Redesigning a nanobody against a CPCC domain protein

The target was a bacterial cysteine-rich CPCC domain-containing protein, or possibly one domain of it: MQQAICPCCRFPTLEKRGNDDICKVCKWQDDGQDDPHADEVWGGPNFDYSLTEARKNFKTYRIMFRESDREN

The starting nanobody, numbered sequentially along its chain, was: QVQLVESGGGLVQAGGSLRLSCAASGSISILYEMGWYRQAPGKERELVAAINSEDITDYADSVKGRFTISRDNAKNTVYLQMNSLKPEDTAVYYCNFDELDIVGGIYTLEDYWGKGTPVTVSS

Structure prediction before any mutation:
């Protein structure tokens, strides 16, 4: 069964889009946010992160979180 | 284990072009992303461009419209065509390969980096 693509890390890690599944790779919880709304902060399960910031963090750190939010 | 071989760097005048290539070999997952990061002296390493096994691309804003990433599926090789080069593009360019391995429901992301290839753009 083909899994859905996580909008943050672009790997096929979700059962389906917009179902609040947590990506096992980058830890983005998929509230359905995607382009063109990637720059918006939706709140909810991803708190004060936009998808754009999460994507940038994934490219730098291989996880969605800011360095300050990663505690072990 | 994955090995990366980079080529194509060098010295070029502003306005010129270079083409970087990076070939991945060894045991390669079908779920991967390859790309290029760069680091100039005194700066943090930054994404330049990436492309994944589904041909989804990502570019730094500073290079959009000037750089194009592409891949050759048969060779597990990516290319970065760098046009309209500026002195600000001067950096060491690193090939990056991320692969996702899924075994028994366990997701493991492995990342590999090339040795780097210097690019100097003279004014």
């Amino acid at each position: 069964m083909q899994q859905a693509i996580c909008p943050c890390c672009r790997f096929p890690t979700l059962e389906k889009r917009g179902n609040d599944d947590i990506c096992k790779v980058c830890k983005w919880q998929d509230d359905g946010q995607d382009d063109p709304h990637a720059d918006e902060v939706w709140g909810g399960p991803n708190f004060d992160y936009s998808l754009t910031e999460a994507r940038k963090n994934f490219k730098t750190y291989r996880i969605m979180f800011r360095e300050s939010d990663r505690e072990n | 284990q994955v090995q990366l071989v980079e080529s194509g760097g060098g010295l070029v005048q502003a306005g010129g072009s270079l083409r970087l290539s990076c070939a991945a070999s060894g045991s390669i997952s079908i779920l991967y992303e390859m790309g290029w990061y760069r680091q100039a002296p005194g700066k943090e390493r930054e994404l330049v461009a990436a492309i994944n096994s589904e041909d989804i691309t990502d570019y730094a804003d500073s290079v959009k419209g000037r750089f194009t990433i592409s891949r050759d599926n048969a060779k597990n090789t990516v290319y970065l065509q760098m046009n309209s080069l500026k002195p600000e593009d001067t950096a060491v360019y690193y090939c990056n390969f991320d692969e996702l391995d899924i075994v028994g429901g366990i997701y493991t992301l492995e990342d590999y980096w090339g040795k780097g290839t210097p690019v100097t753009v003279s004014s």

All structures and binding outcomes here were estimated by computation, and none was measured.

The first mutant had isoleucine in place of Thr57, in the nanobody's CDR2, and it gave a predicted gain in binding. Neither side chain kept up any contact with the target, so the effect was presumably indirect. Elsewhere, the binder's Asp58 formed a salt bridge with the target's Lys59, and its Leu31 reached the target's Phe11, while its Leu109 let go of the target's Val25. This mutant became the parent, the best design so far and the basis for further edits.

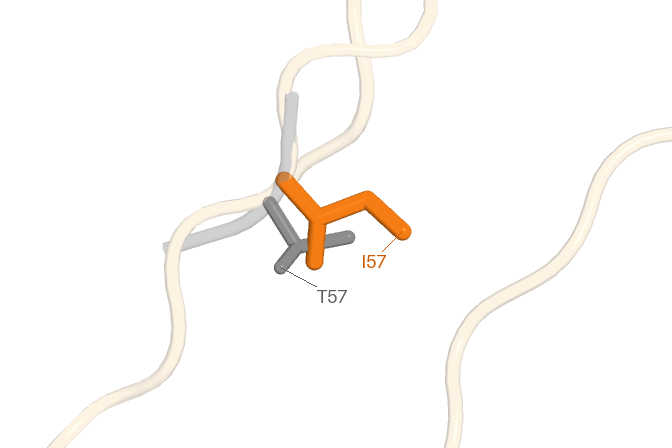
Isoleucine (orange) in place of Thr57 (gray), with no target residue, otherwise shown in blue, near enough to draw. Only one of the repeated predictions is pictured each time, with dashes for its possible hydrogen bonds; the text counts only contacts that most of the models share.

Tyrosine in place of Asn96, in CDR3, brought a large predicted loss. The asparagine had made a hydrogen bond to the target's Arg62, and with tyrosine there, the complex could not be modelled reliably. A plausible reading is that the ring was too bulky for a spot that suited a short polar group.

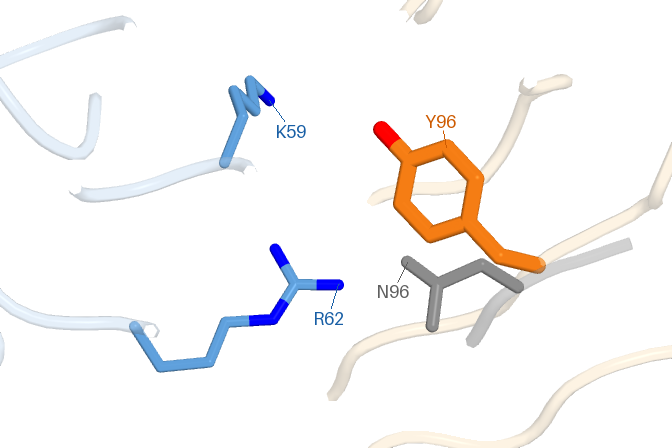
Tyrosine in place of Asn96, with the target's Lys59 and Arg62.

Valine in place of Leu109, also in CDR3, was predicted to diminish binding. Leucine had rested against the target's Phe11, Phe58 and Arg62. The shorter valine kept Phe11 and picked up Val25, but no longer reached Phe58 or Arg62. Other contacts went too, including the hydrogen bond from the binder's framework Tyr37 to Arg62. Being hydrophobic was apparently not enough here, and length mattered as well.

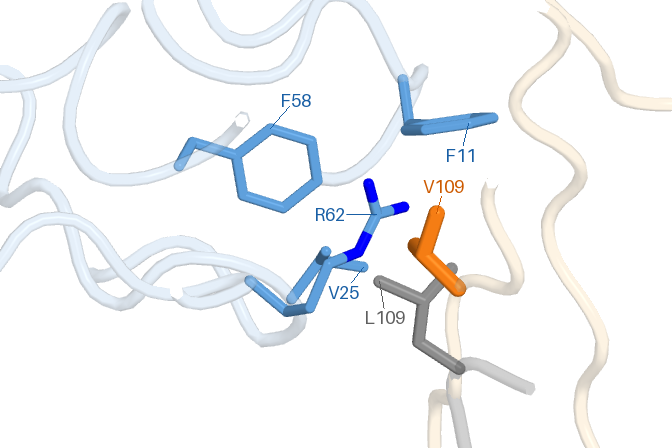
Valine in place of Leu109, with the target's Phe11, Val25, Phe58 and Arg62.

The next mutant combined aspartate in place of Ala50, glutamate in place of Asn96 and glutamine in place of Asp111, and the result was a predicted loss. On paper the chemistry looked attractive: Asp50 made a salt bridge with the target's Lys59, which alanine had only grazed, and Glu96 turned the hydrogen bond to the target's Arg62 into a salt bridge. Position 111 stayed at the fringe of Arg62. But the binder's Leu31 lost Phe11, and its Asp58 no longer lay snugly against Lys59. No single edit could be blamed, though added salt bridges clearly did not guarantee a better design.

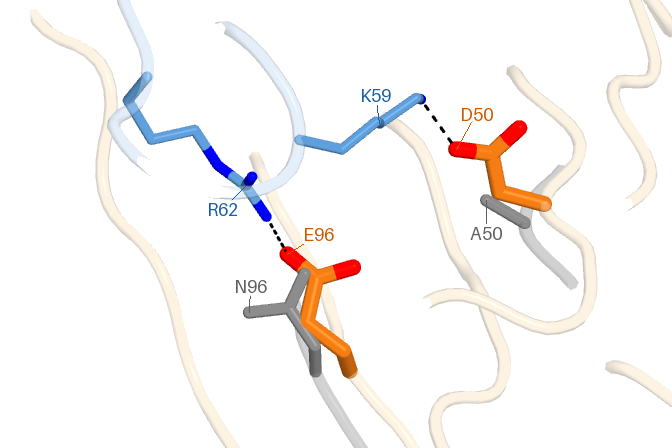
Glutamate in place of Asn96 and aspartate in place of Ala50, with the target's Lys59 and Arg62.

With glycine in place of Asp58, in CDR2, predicted binding fell sharply. In the parent, this aspartate had formed salt bridges with the target's Arg10 and Lys59, and the mutant had no dependable binding position. Glycine removed the charge and also loosened the backbone. Losing an acid that joined those basic residues was the likeliest cause.

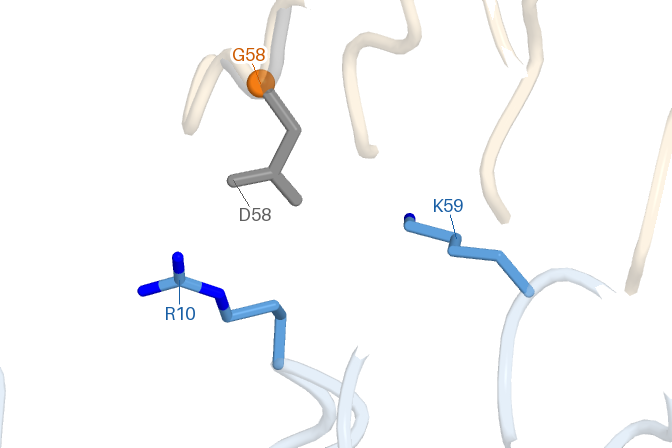
Glycine in place of Asp58, overlaid on the parent's pose, with the target's Arg10 and Lys59.

Asparagine in place of Leu100, in CDR3, also produced a large predicted loss. Leucine had covered the target's Phe11 and Val25, and without it the nanobody's placement became uncertain. Asparagine is not far from leucine in size, but its amide favors water or hydrogen-bonding partners, so it was probably a poor match for this greasy surface.

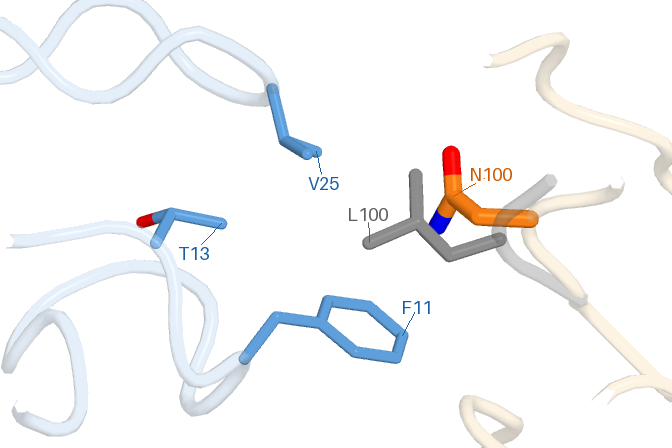
Asparagine in place of Leu100, overlaid on the parent's pose, with the target's Phe11, Thr13 and Val25.

Then came asparagine in place of Asp58, isoleucine in place of Leu100 and lysine in place of Gly105, which together were predicted to diminish binding greatly. No trustworthy complex emerged, so we could reason only from the parent. The edits neutralized the partner of the target's Arg10 and Lys59, reshaped the side chain over its Phe11 and Val25, and put a positive charge near its Lys24. Any of these might have done the damage.

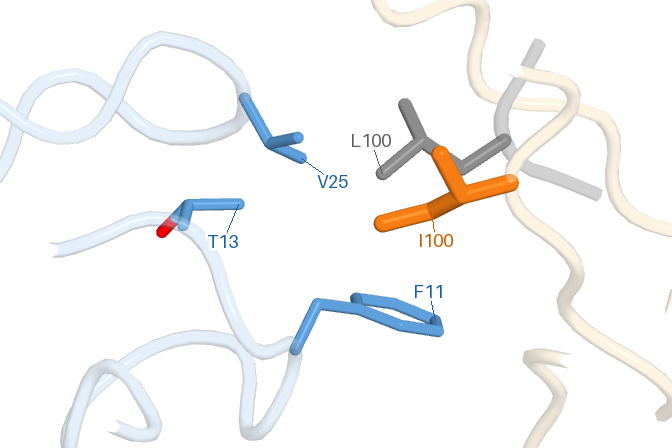
Isoleucine in place of Leu100, with the target's Phe11, Thr13 and Val25.

Glutamate in place of Ile56, in CDR2, led to a predicted loss. Isoleucine had leaned on the target's Ile5 and Arg10. You might have expected an acid to pair with that arginine, but glutamate only brushed it and gave up Ile5. The binder's Asn52 also lost its hydrogen bond to the Arg10 backbone, and its Asp58 lost the salt bridge to Arg10, although Leu109 regained the target's Val25. Nonpolar contact at position 56 seemed to help hold this loop against the target.

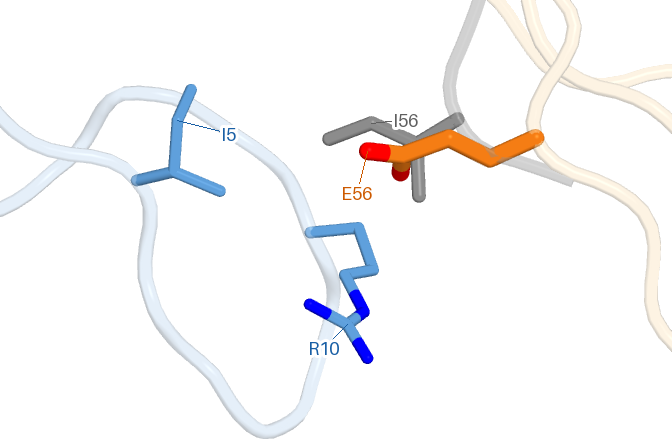
Glutamate in place of Ile56, with the target's Ile5 and Arg10.

Another mutant carried valine in place of Ile56, asparagine in place of Asp58 and arginine in place of Leu109, and its predicted loss was large. Its position on the target was too uncertain to read contacts from. Valine shortened the side chain facing the target's Ile5, asparagine removed the charge beside its Arg10 and Lys59, and arginine brought a positive charge toward its Phe11, Phe58 and Arg62. Each was a reasonable suspect, and this mutant could not separate them.

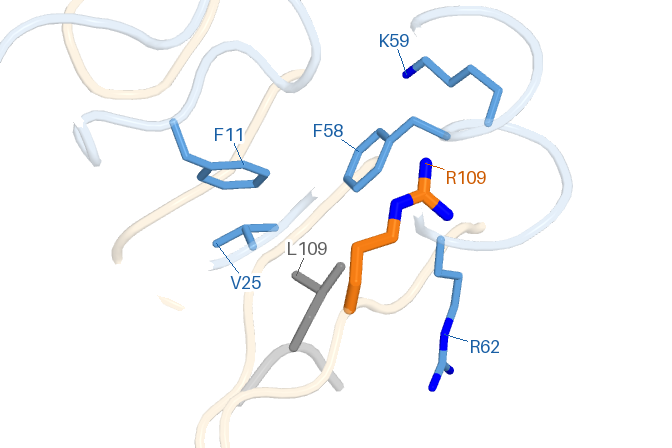
Arginine in place of Leu109, with the target's Phe11, Val25, Phe58, Lys59 and Arg62.

Isoleucine in place of Leu31, in CDR1, left predicted binding about the same. Both side chains lay against the target's Phe11 and Pro12, so moving the branch point seemed to matter little. The parent was kept.

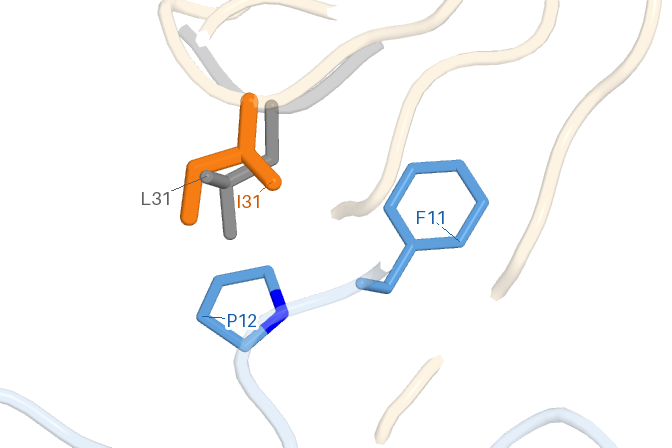
Isoleucine in place of Leu31, with the target's Phe11 and Pro12.

Arginine in place of Tyr107, in CDR3, was predicted to diminish binding severely. The tyrosine had spread across the target's Thr13, Lys24 and Val25, whereas the mutant yielded no convincing complex. Arginine exchanged a broad aromatic ring for a flexible, positively charged chain, which would probably cover that surface less well and might be repelled by Lys24.

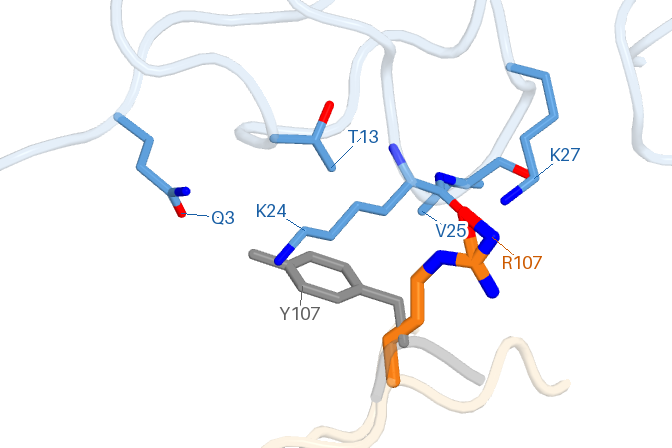
Arginine in place of Tyr107, with the target's Gln3, Thr13, Lys24, Val25 and Lys27.

Glutamate in place of Asp98, in CDR3, made no appreciable difference to predicted binding. Aspartate had sat against the target's Arg62 and formed a salt bridge with it. The longer glutamate kept all that and also reached the target's Phe11 and Phe58. Meanwhile, the binder's Asp111 gained a salt bridge to Arg62, and its Leu109 touched Val25. Perhaps the cost of putting a charge beside aromatic rings cancelled the extra contact. The parent stayed as it was.

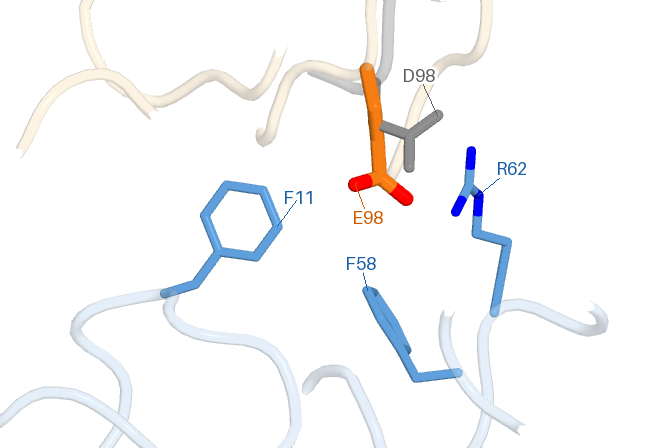
Glutamate in place of Asp98, with the target's Phe11, Phe58 and Arg62.

Glutamine in place of Glu33, lysine in place of Asp58 and serine in place of Asp98 together caused a large predicted loss. These acids had formed salt bridges with the target: Glu33 with Lys59, Asp58 with Arg10 and Lys59, and Asp98 with Arg62. The mutant neutralized two and reversed the other, and it could not be placed with any assurance. That fitted a need for negative charge opposite these basic residues, without telling us which edit mattered most.

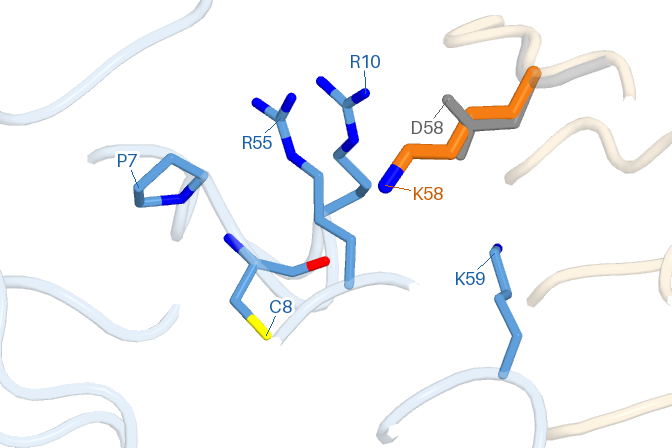
Lysine in place of Asp58, overlaid on the parent's pose, with the target's Pro7, Cys8, Arg10, Arg55 and Lys59.

Methionine in place of Glu33, in CDR1, was predicted to diminish binding. The salt bridge to the target's Lys59 disappeared, and methionine settled against the target's Arg10 instead. The binder's Leu31 also slipped off Phe11, and its Tyr107 off Val25. The new nonpolar contact was apparently a poor trade for the charge pair.

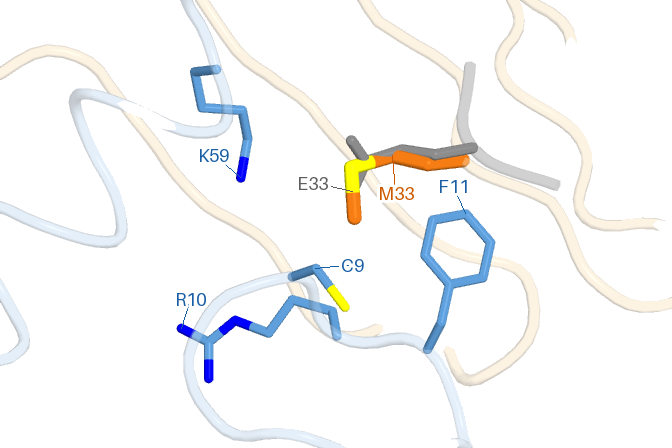
Methionine in place of Glu33, with the target's Cys9, Arg10, Phe11 and Lys59.

Glutamate in place of Asn96, this time alone, gave a large predicted loss. Where asparagine had hydrogen bonded to the target's Arg62, there was now no reliable model to inspect. The same edit had been less damaging alongside Asp50 and Gln111, possibly because removing the acid at 111 eased the crowding of negative charge near Arg62. Both glutamate and tyrosine are larger than asparagine, so limited room might have been a problem for each.

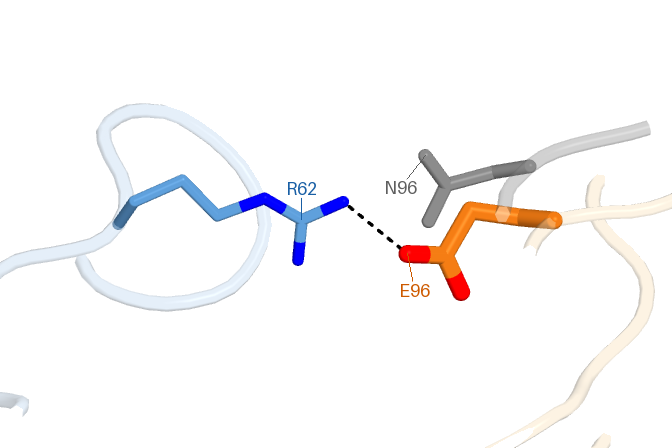
Glutamate in place of Asn96, with the target's Arg62.

Leucine in place of Asp98 was predicted to boost binding. It gave up the salt bridge to the target's Arg62, but stayed against that residue and extended to the target's Phe11 and Phe58. The binder's Asp111 now paired with Arg62, and its Leu109 regained Val25. Recall that glutamate had reached the same residues, with the same changes elsewhere, for no predicted gain. The difference therefore seemed to be chemical: leucine could nestle against the aromatic rings without burying a charge, while Asp111 supplied the arginine with a partner. This mutant became the parent.

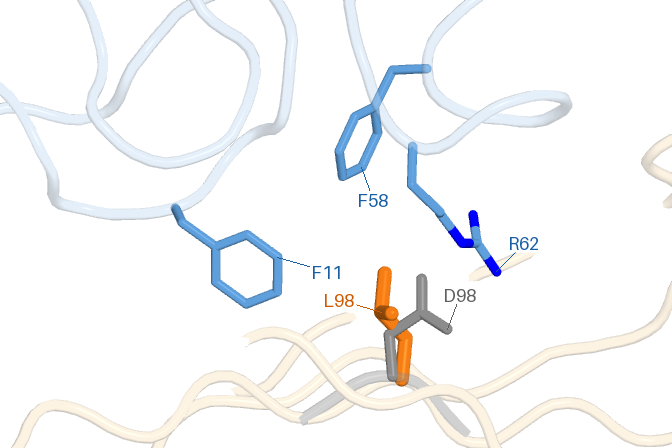
Leucine in place of Asp98, with the target's Phe11, Phe58 and Arg62.

On that parent, asparagine in place of Glu99, valine in place of Thr108 and threonine in place of Glu110 gave a predicted gain. None of these CDR3 positions made lasting contact with the target, before or after, so the contacts did not explain the result. Removing acids or adding valine might have steadied the loop, but no edit could be credited alone. All three were carried into the new parent.

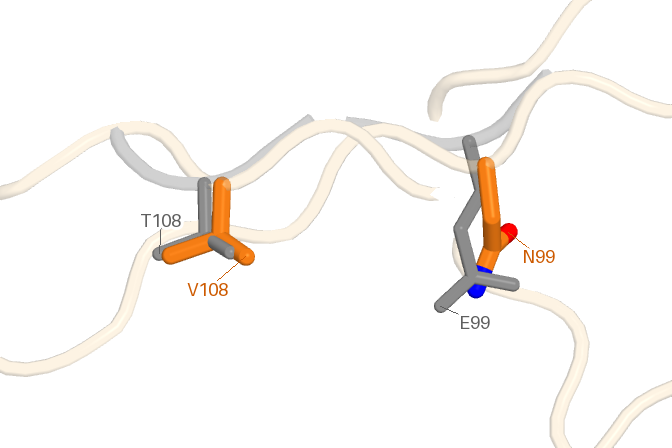
Asparagine in place of Glu99 and valine in place of Thr108, with no target residue near enough to draw.

With asparagine in place of Leu31, predicted binding was essentially unchanged. Asparagine touched the target's Phe11 and Pro12 just as leucine had. Taken with the isoleucine result, this suggested that the position accepted polar and nonpolar side chains of about this size. The edit was not kept.

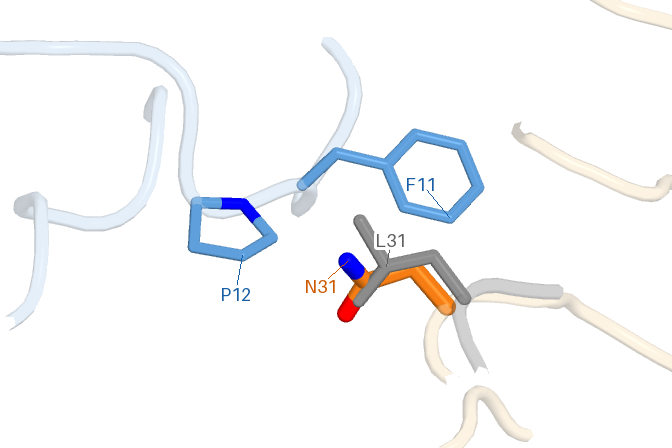
Asparagine in place of Leu31, with the target's Phe11 and Pro12.

The best design overall was therefore the parent carrying Ile57, Leu98, Asn99, Val108 and Thr110. It showed a large predicted gain over the starting nanobody, and its interface was modelled with confidence.

Its sequence was: QVQLVESGGGLVQAGGSLRLSCAASGSISILYEMGWYRQAPGKERELVAAINSEDIIDYADSVKGRFTISRDNAKNTVYLQMNSLKPEDTAVYYCNFLNLDIVGGIYVLTDYWGKGTPVTVSS

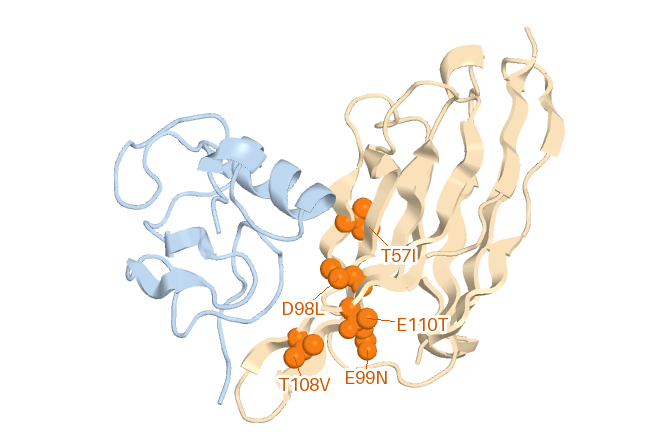
The final complex, with the target in pale blue, the binder in pale orange and the side chains that differ from the start as orange spheres.

So what did this target want from a binder? The predictions favored hydrophobic cover for its Phe11, Val25 and Phe58, supplied by leucines at binder positions 98, 100 and 109. They also favored tyrosine at 107, across the target's Thr13, Lys24 and Val25, and isoleucine at 56, against its Ile5 and Arg10. For the target's basic residues, they favored well-placed polar partners: the binder's Asp58 between Arg10 and Lys59, its Glu33 at Lys59, and its small, neutral Asn96 at Arg62, where Asp111 provided the salt bridge in the final model. Position 31 was forgiving, and positions without direct contact were worth varying.

The predictions argued against removing the acids at 33 or 58, enlarging Asn96, shortening Leu109, or putting asparagine at 100, glutamate at 56 or arginine at 107. They also warned against adding an acid simply because a lysine or arginine was near, since at position 98, right beside the target's Arg62, they favored leucine over either acid.